Substitutions in a minibinder against UPF0102 protein BA177_14225

Target, the gammaproteobacterial UPF0102 protein BA177_14225: MPLPAHLKRGAEAENYALSWLRRHKLQCLARNIRSRFGEIDLVMEDGRTIVFVEVRYRGANNRLSAAQSVDHRKQHKLTLTASWYLARNPSLQHRPVRFDVVAIDGRSADRSALQWIKDAFRPGA

Starting binder, 67 residues: NKKDTPRGKKIKATVKGFEKLLELVREELLSMMASGKSSEEDIEDAALDFLEVAAELVEIREELARL

Predicted complex (target, then binder):
């Protein structure tokens, strides 16, 4: 059964991001985690660091949202969801944590159109 | 006792994790109120987050107590 168009593009963007991160030696711990506060697309492991990844898809009519354009409300919701995930996975609670953004340009299939913004924001303020 | 089993130790660690989450939400709310720069809607949203974490912590503490 085919997925709706917006779900197909979202799934394609997430899969590209996952493949990109794996090529850079990150391992996937979880996908599409959901809490009462929001969702996180990917949870990755980079050595000892737990990396929470937000995947962004830039369509033909959209501008790329840079890390500094992630508003404080969105940052807060991502932080709460990550904290909730860590609370339910206690073996990970002592590990360093990082938030990354992967932006994918929807007008290009070229992997060079992927922007990986490491440490896009710091939780808590 | 059952609280010292692997399952019991995991629930205790989960309680500690949610206690830290509650502290984070409380500190955010207090900071927003002290700054005076947050909208009433944002403050209300943060207060609801606090209440929801508190409710979840109550449920998990009840699970620990039933061991």
């Amino acid at each position: 059964m085919p997925l709706p168009a917006h779900l197909k593009r979202g799934a394609e963007a997430e899969n590209y991001a996952l493949s990109w991160l794996r090529r850079h030696k990150l391992q996937c711990l979880a996908r599409n985690i959901r809490s009462r506060f929001g969702e996180i697309d990917l949870v990755m492991e980079d050595g000892r660091t737990i990396v929470f990844v937000e995947v962004r898809y830039r369509g033909a009519n959209n501008r790329l949202s840079a890390a500094q354009s992630v508003d404080h409300r969105k940052q807060h919701k991502l932080t709460l969801t990550a904290s909730w995930y860590l609370a339910r996975n206690p073996s990970l609670q002592h590990r360093p944590v990082r938030f990354d953004v992967v932006a994918i340009d929807g007008r290009s299939a070229d992997r060079s159109a992927l922007q990986w913004i490491k440490d896009a924001f710091r939780p808590g303020a | 006792n059952k609280k010292d089993t692997p399952r019991g130790k995991k629930i205790k660690a989960t309680v500690k994790g949610f206690e830290k989450l509650l502290e984070l939400v409380r500190e955010e709310l207090l900071s927003m109120m002290a700054s005076g720069k947050s909208s009433e809607e944002d403050i209300e949203d943060a207060a609801l987050d606090f209440l929801e974490v508190a409710a979840e912590l109550v449920e998990i503490r009840e699970e620990l107590a039933r061991l």

The target site combined helical residues T79, L80, S83, W84, A87, R88, P90 and Q93 with loop residues R36 and F37. The binder's first helix laid F18, L21 and V25 across this surface. Its second helix covered F37 and paired acidic side chains with target R73, K77 and R88. Throughout, R36, F37 and residues numbered above 70 are the target's, and all others are the binder's.

All structures and binding effects were computed, and none was checked by experiment. Each step was compared with the working design, the best one up to that point.

1. The first step changed L to A at position 21 and D to Y at position 45. Predicted binding was greatly reduced, and no reliable complex emerged. L21 had rested against target F37, L80, S83 and W84, a surface that alanine is too short to span. Tyrosine removed the charge that had paired with R73 and K77. Either loss could have mattered, and the starting design stayed.

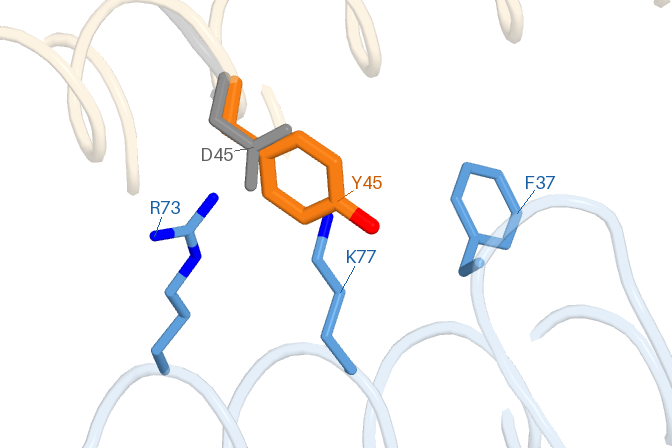
D to Y at position 45, overlaid on the earlier pose near target F37, R73 and K77, with the old side chain gray, the new one orange and target residues blue. Here and below, any dashes link polar atoms that lie close in one sampled model; only those that persist from model to model count as bonds in the text.

2. With L to M at position 24 and D to N at position 49, computed binding went up sharply. L24 had only grazed target L80 and S83, whereas M24 settled against S83. N49 kept the F37 contact but gave up L80 and the K77 salt bridge, and D45 lost both its bridges. A neutral amide may be easier than a carboxylate to bury beside an aromatic ring, though the contacts alone did not explain so large a gain. This became the working design.

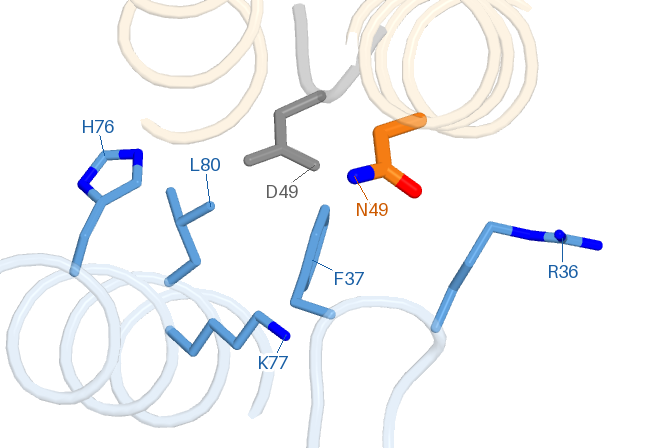
D to N at position 49, with target R36, F37, H76, K77 and L80.

3. Changing G to D at position 17 and L to D at position 21 had a strongly negative predicted effect. The binder could no longer be placed with confidence. G17 had lain just off target A87 and Q93, and L21 against F37 and W84. Burying carboxylates there would probably cost hydration with little in return.

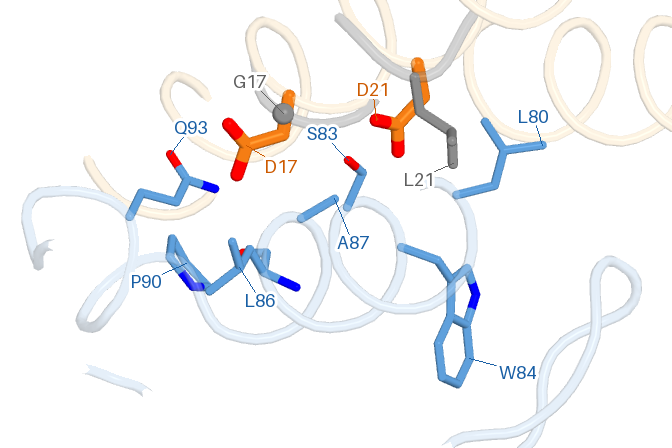
G to D at position 17 and L to D at position 21, overlaid on the earlier pose near target L80, W84, A87 and Q93.

4. N to D at position 49, together with A to E at position 55, was predicted to weaken binding. D49 stayed on target F37 and bridged to R36 and K77, while D45 regained K77. Position 55 had no lasting contact either way. The added salt bridges did not pay off, perhaps because they returned a charge to the side of F37.

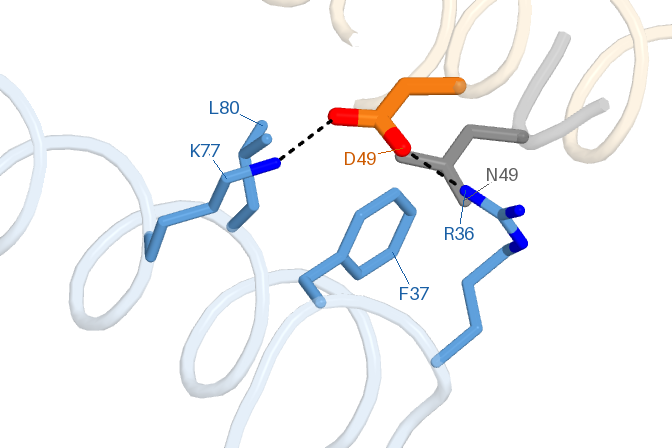
N to D at position 49, with target R36, F37, K77 and L80.

5. Computed binding went down after V to M at position 25 and V to L at position 53. Both larger side chains still met target F37, but position 25 lost L80. Elsewhere L21 traded F37 for S83, M24 and E28 lost contacts, and E56 gained a hydrogen bond to W84. The compact valines seemed to allow a better fit around F37.

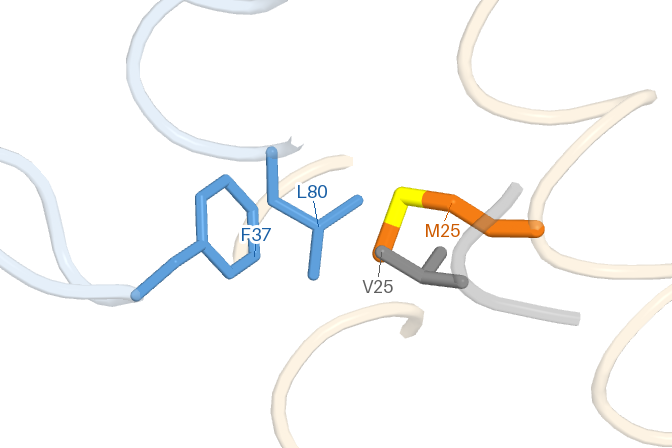
V to M at position 25, with target F37 and L80.

6. This step substituted M to V at position 24 and N to W at position 49, and predicted binding was reduced. The short valine no longer reached target S83. Tryptophan covered both F37 and L80, but L21 lost F37 while gaining S83, and V25 lost L80. The large ring may have displaced its neighbors from the same patch.

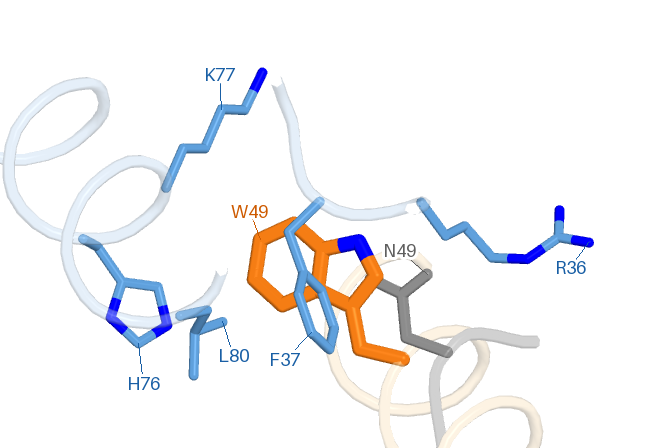
N to W at position 49, with target R36, F37, H76, K77 and L80.

7. For N to D at position 49 with E to L at position 52, the predicted effect was negative. D49 and D45 both bridged to target K77, while L52 lay against R36 without the salt bridge that glutamate had made. Aspartate 49 had now fared worse with two different partners, which supported the neutral amide without isolating its effect.

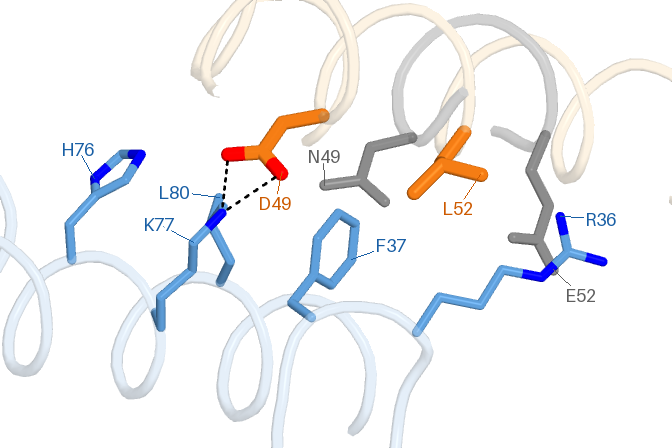
N to D at position 49 and E to L at position 52, with target R36, F37 and K77.

8. M to E at position 24 and E to P at position 28 lowered computed binding. E24 made a hydrogen bond to target S83 in place of methionine's packing. P28 gave up both a hydrogen bond and packing with H76. The new polar contact apparently did not cover these losses, and the pair was dropped.

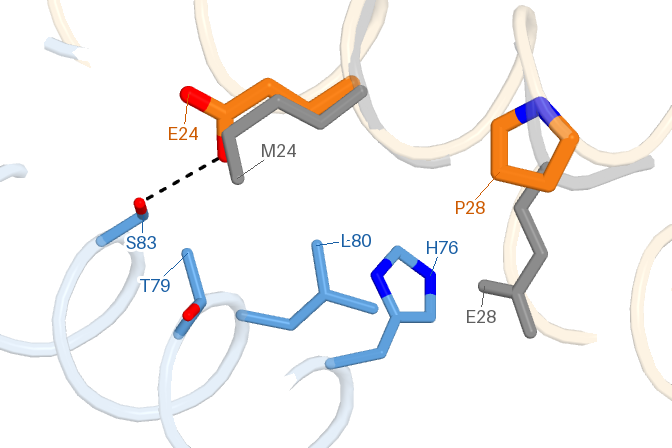
M to E at position 24 and E to P at position 28, with target H76, T79, L80 and S83.

9. Predicted binding was much reduced by G to E at position 17 with E to K at position 27, and the model found no dependable arrangement. E27 had made no persistent target contact, so suspicion fell on position 17. As in step 3, an acidic side chain had been added where glycine sat close to target A87 and Q93.

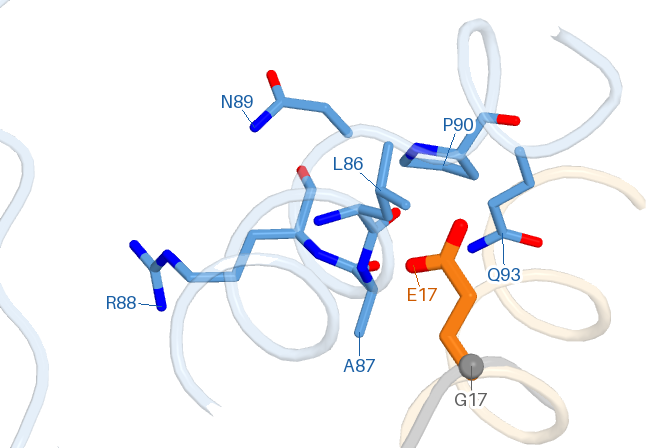
G to E at position 17, overlaid on the earlier pose near target L86, A87, P90 and Q93.

10. A to D at position 13 and L to P at position 21 were predicted to weaken binding severely. No trustworthy complex was obtained. A13 had touched target P90 and made a backbone hydrogen bond to Q93, an approach that aspartate might obstruct. Proline removed the leucine from F37 and W84 and probably distorted the helix as well.

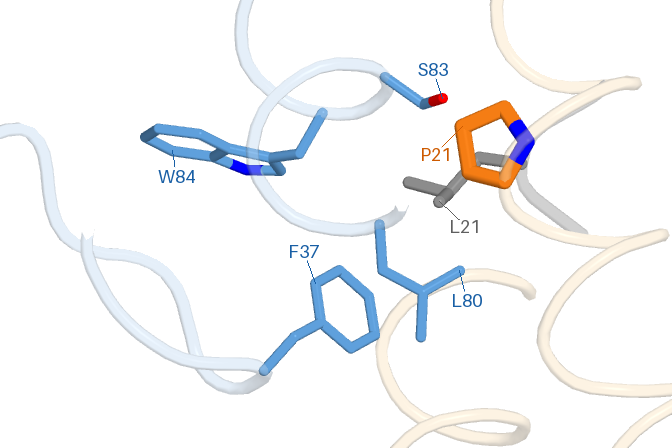
L to P at position 21, overlaid on the earlier pose near target F37, L80, S83 and W84.

11. With V to I at position 15 and I to A at position 60, predicted binding was improved. Neither position held a target contact before or after. L21 gained target S83 and L48 gained R36, while F18 lost R88 and M24 lost S83. These exchanges offered no clear explanation, although the binder's helices may have settled differently against each other. Both substitutions entered the working design.

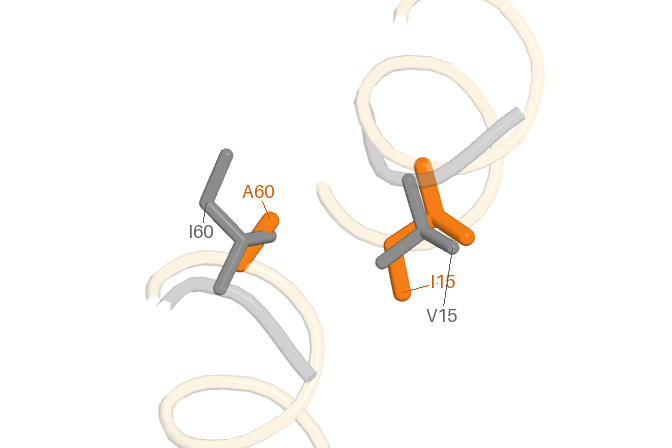
V to I at position 15 and I to A at position 60, with no target residue near enough to draw.

12. Four substitutions came together: K to A at position 10, E to P at 28, M to A at 32 and A to K at 55. Computed binding went up. A10 retained only a trace of the contact with target P90, P28 let go of H76, and positions 32 and 55 stayed off the target. F18 regained R88, but the cause of the gain was unclear. Since proline 28 was tolerated here, glutamate 24 became the likelier liability in step 8. All four were carried forward.

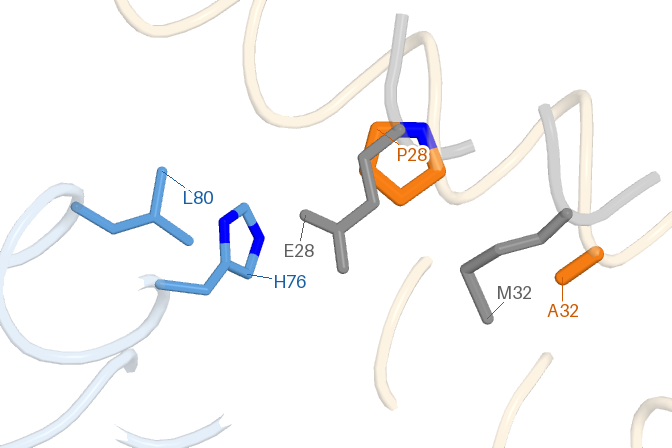
E to P at position 28 and M to A at position 32, with target H76 and L80.

13. L to G at position 48 and R to A at position 66 left predicted binding essentially unchanged. Leucine's packing against target R36 gave way to backbone hydrogen bonds from G48 and D45, which may have compensated. Position 66 remained out of contact. The working design kept L48 and R66.

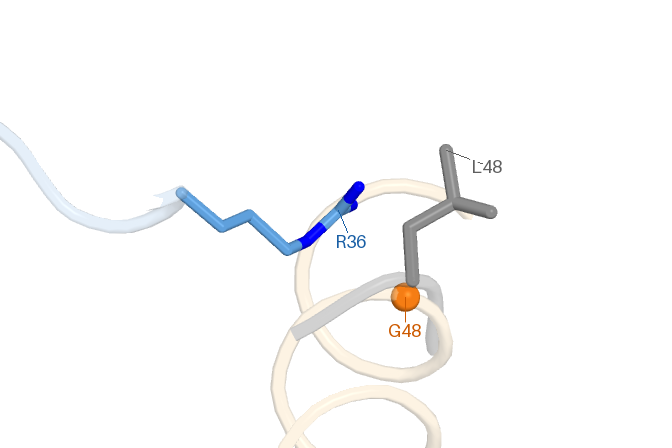
L to G at position 48, with target R36.

14. The predicted effect of A to K at position 13 and F to P at position 18 was strongly negative, leaving the binder's placement uncertain. F18 had covered target W84, A87 and R88. Proline could not replace that aromatic surface and lacks the amide hydrogen a helix needs. Lysine may also have disturbed the backbone contact with Q93.

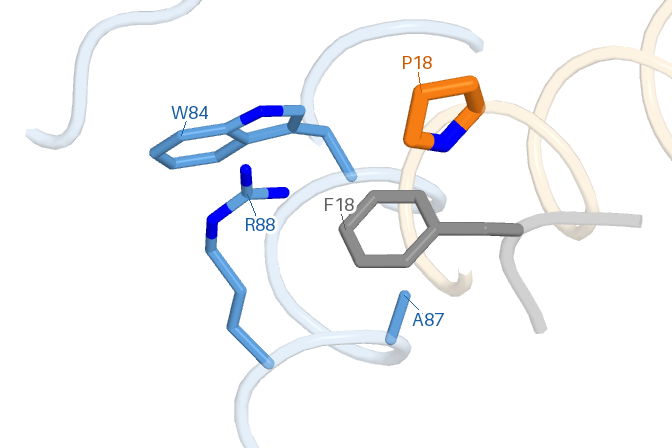
F to P at position 18, with target W84, A87 and R88.

15. This step combined G to S at position 17, L to F at 21, L to I at 48 and N to D at 49. Computed binding went down steeply, and the binder shifted. F21 touched the same four target residues as leucine, and S17 met A87. However, I48 left R36, and D49 traded R36 and F37 for H76 and L80. Despite new salt bridges from D45 and E52, the hydrogen bonds from A13 to Q93 and from T14 to the A87 backbone were lost. Extra bulk at 17 and 21 may have pushed the first helix out of register.

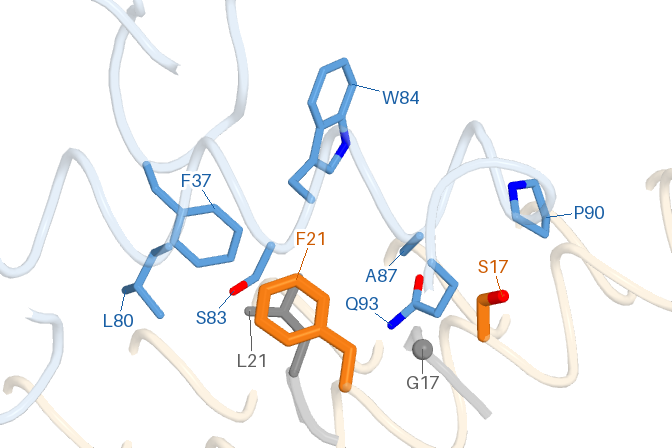
G to S at position 17 and L to F at position 21, with target F37, L80, S83, W84 and A87.

16. T to F at position 14 with L to M at position 21 was predicted to weaken binding greatly, and gave no convincing complex. Phenylalanine has no hydroxyl to maintain the hydrogen bond from T14 to the backbone of target A87. Methionine is hydrophobic but more flexible than leucine, and may have filled the central patch less well.

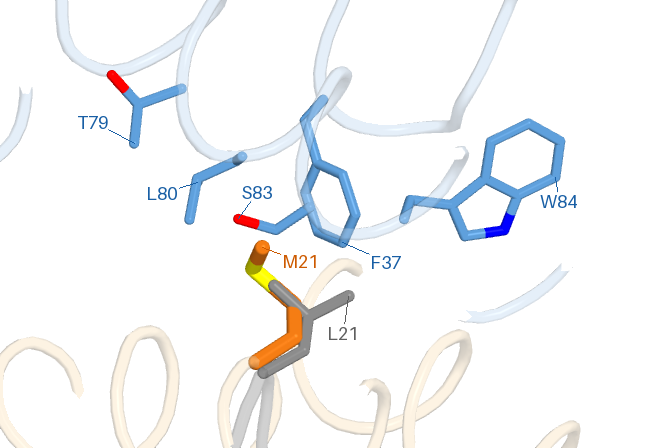
L to M at position 21, overlaid on the earlier pose near target F37, L80, S83 and W84.

17. After G to M at position 17 and L to N at position 21, predicted binding was reduced. The binder moved, with M17 lying against target S83, L86 and A87. N21 kept L80 and hydrogen-bonded to S83, but lost F37 and W84. A13 lost Q93, T14 switched from A87 to Q93, and F18 exchanged R88 for S83. Methionine may have replaced part of the missing hydrophobic contact in this new position.

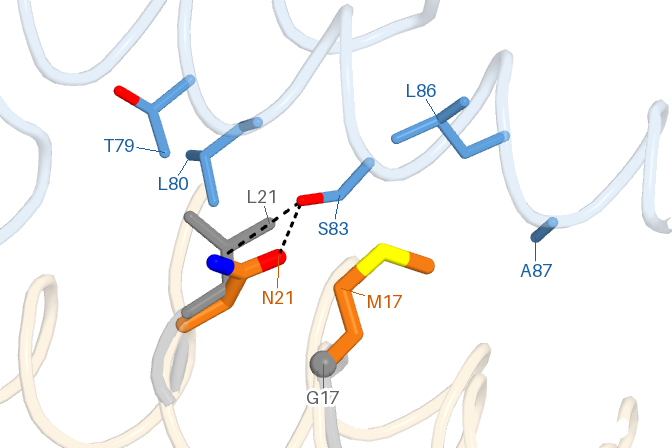
G to M at position 17 and L to N at position 21, with the old binder overlaid on the new pose near target L80, S83, L86 and A87.

18. L to F at position 21 and E to N at position 56 brought a large fall in computed binding, with no well-defined placement. Asparagine removed the charge that had paired with target R88. Phenylalanine 21 had also been present in step 15, suggesting that its ring fitted poorly between F37 and W84.

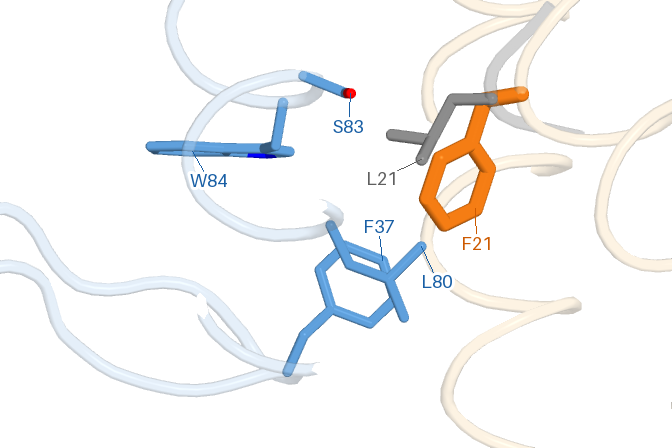
L to F at position 21, overlaid on the earlier pose near target F37, L80, S83 and W84.

19. For T to Y at position 14 and V to Y at position 25, the predicted effect was strongly negative. The complex could not be modeled reliably. Position 14 lost the small side chain that had bonded to the backbone of target A87, as in step 16. Tyrosine was probably too large for valine's place against F37 and L80.

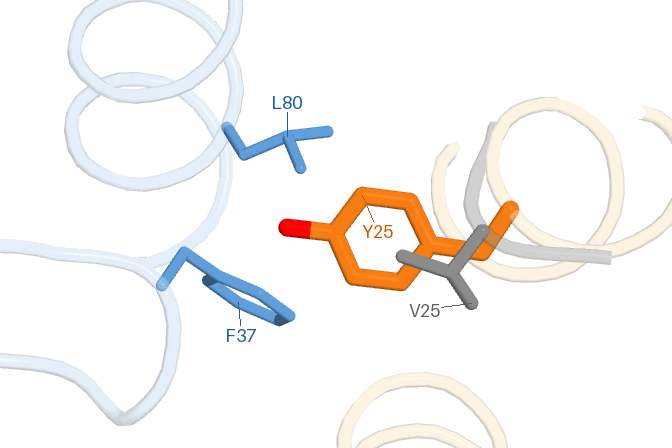
V to Y at position 25, overlaid on the earlier pose near target F37 and L80.

The best design came from step 12 and carried the substitutions of steps 2, 11 and 12. Its interface was modeled with confidence, and its predicted binding was greatly improved over the start.

Final binder: NKKDTPRGKAIKATIKGFEKLLEMVREPLLSAMASGKSSEEDIEDAALNFLEVAKELVEAREELARL

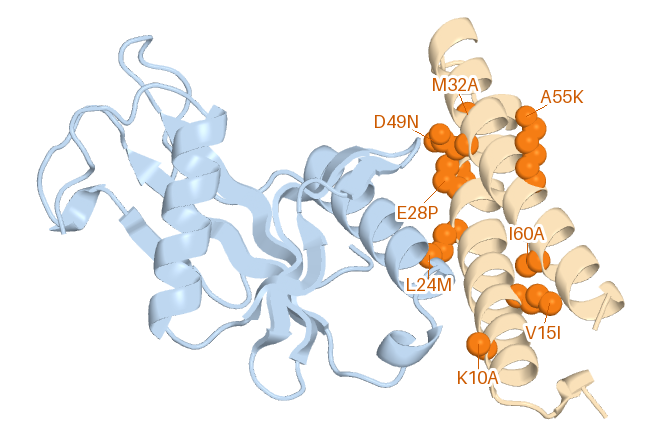
The whole final complex, with the target pale blue, the binder pale orange and side chains that differ from the start as orange spheres.

Substitutions always came in groups, so preferences at single positions remain inferences. The predictions favored a closely fitted hydrophobic center: leucine at binder position 21 against target F37, L80, S83 and W84, phenylalanine at 18 against W84, A87 and R88, methionine at 24 beside L80, and compact valines at 25 and 53 on F37. Every variant that replaced L21 had lower predicted binding.

Toward target A87 and Q93, the predictions favored small residues, with A13 and T14 making hydrogen bonds and glycine at 17. On the second helix they favored neutral asparagine at 49, touching F37 and bonding to R36, with acidic D45 and E52 near R36 and E56 paired with R88. Position 48 appeared more forgiving.

The models argued against charge at 13, 17, 21, 24 or 49, proline at 18 or 21, and large rings at 14, 21, 25 or 49. Extra salt bridges to target R73 or K77 were no reason to expect stronger binding when they came with changes to the fit around F37 and W84.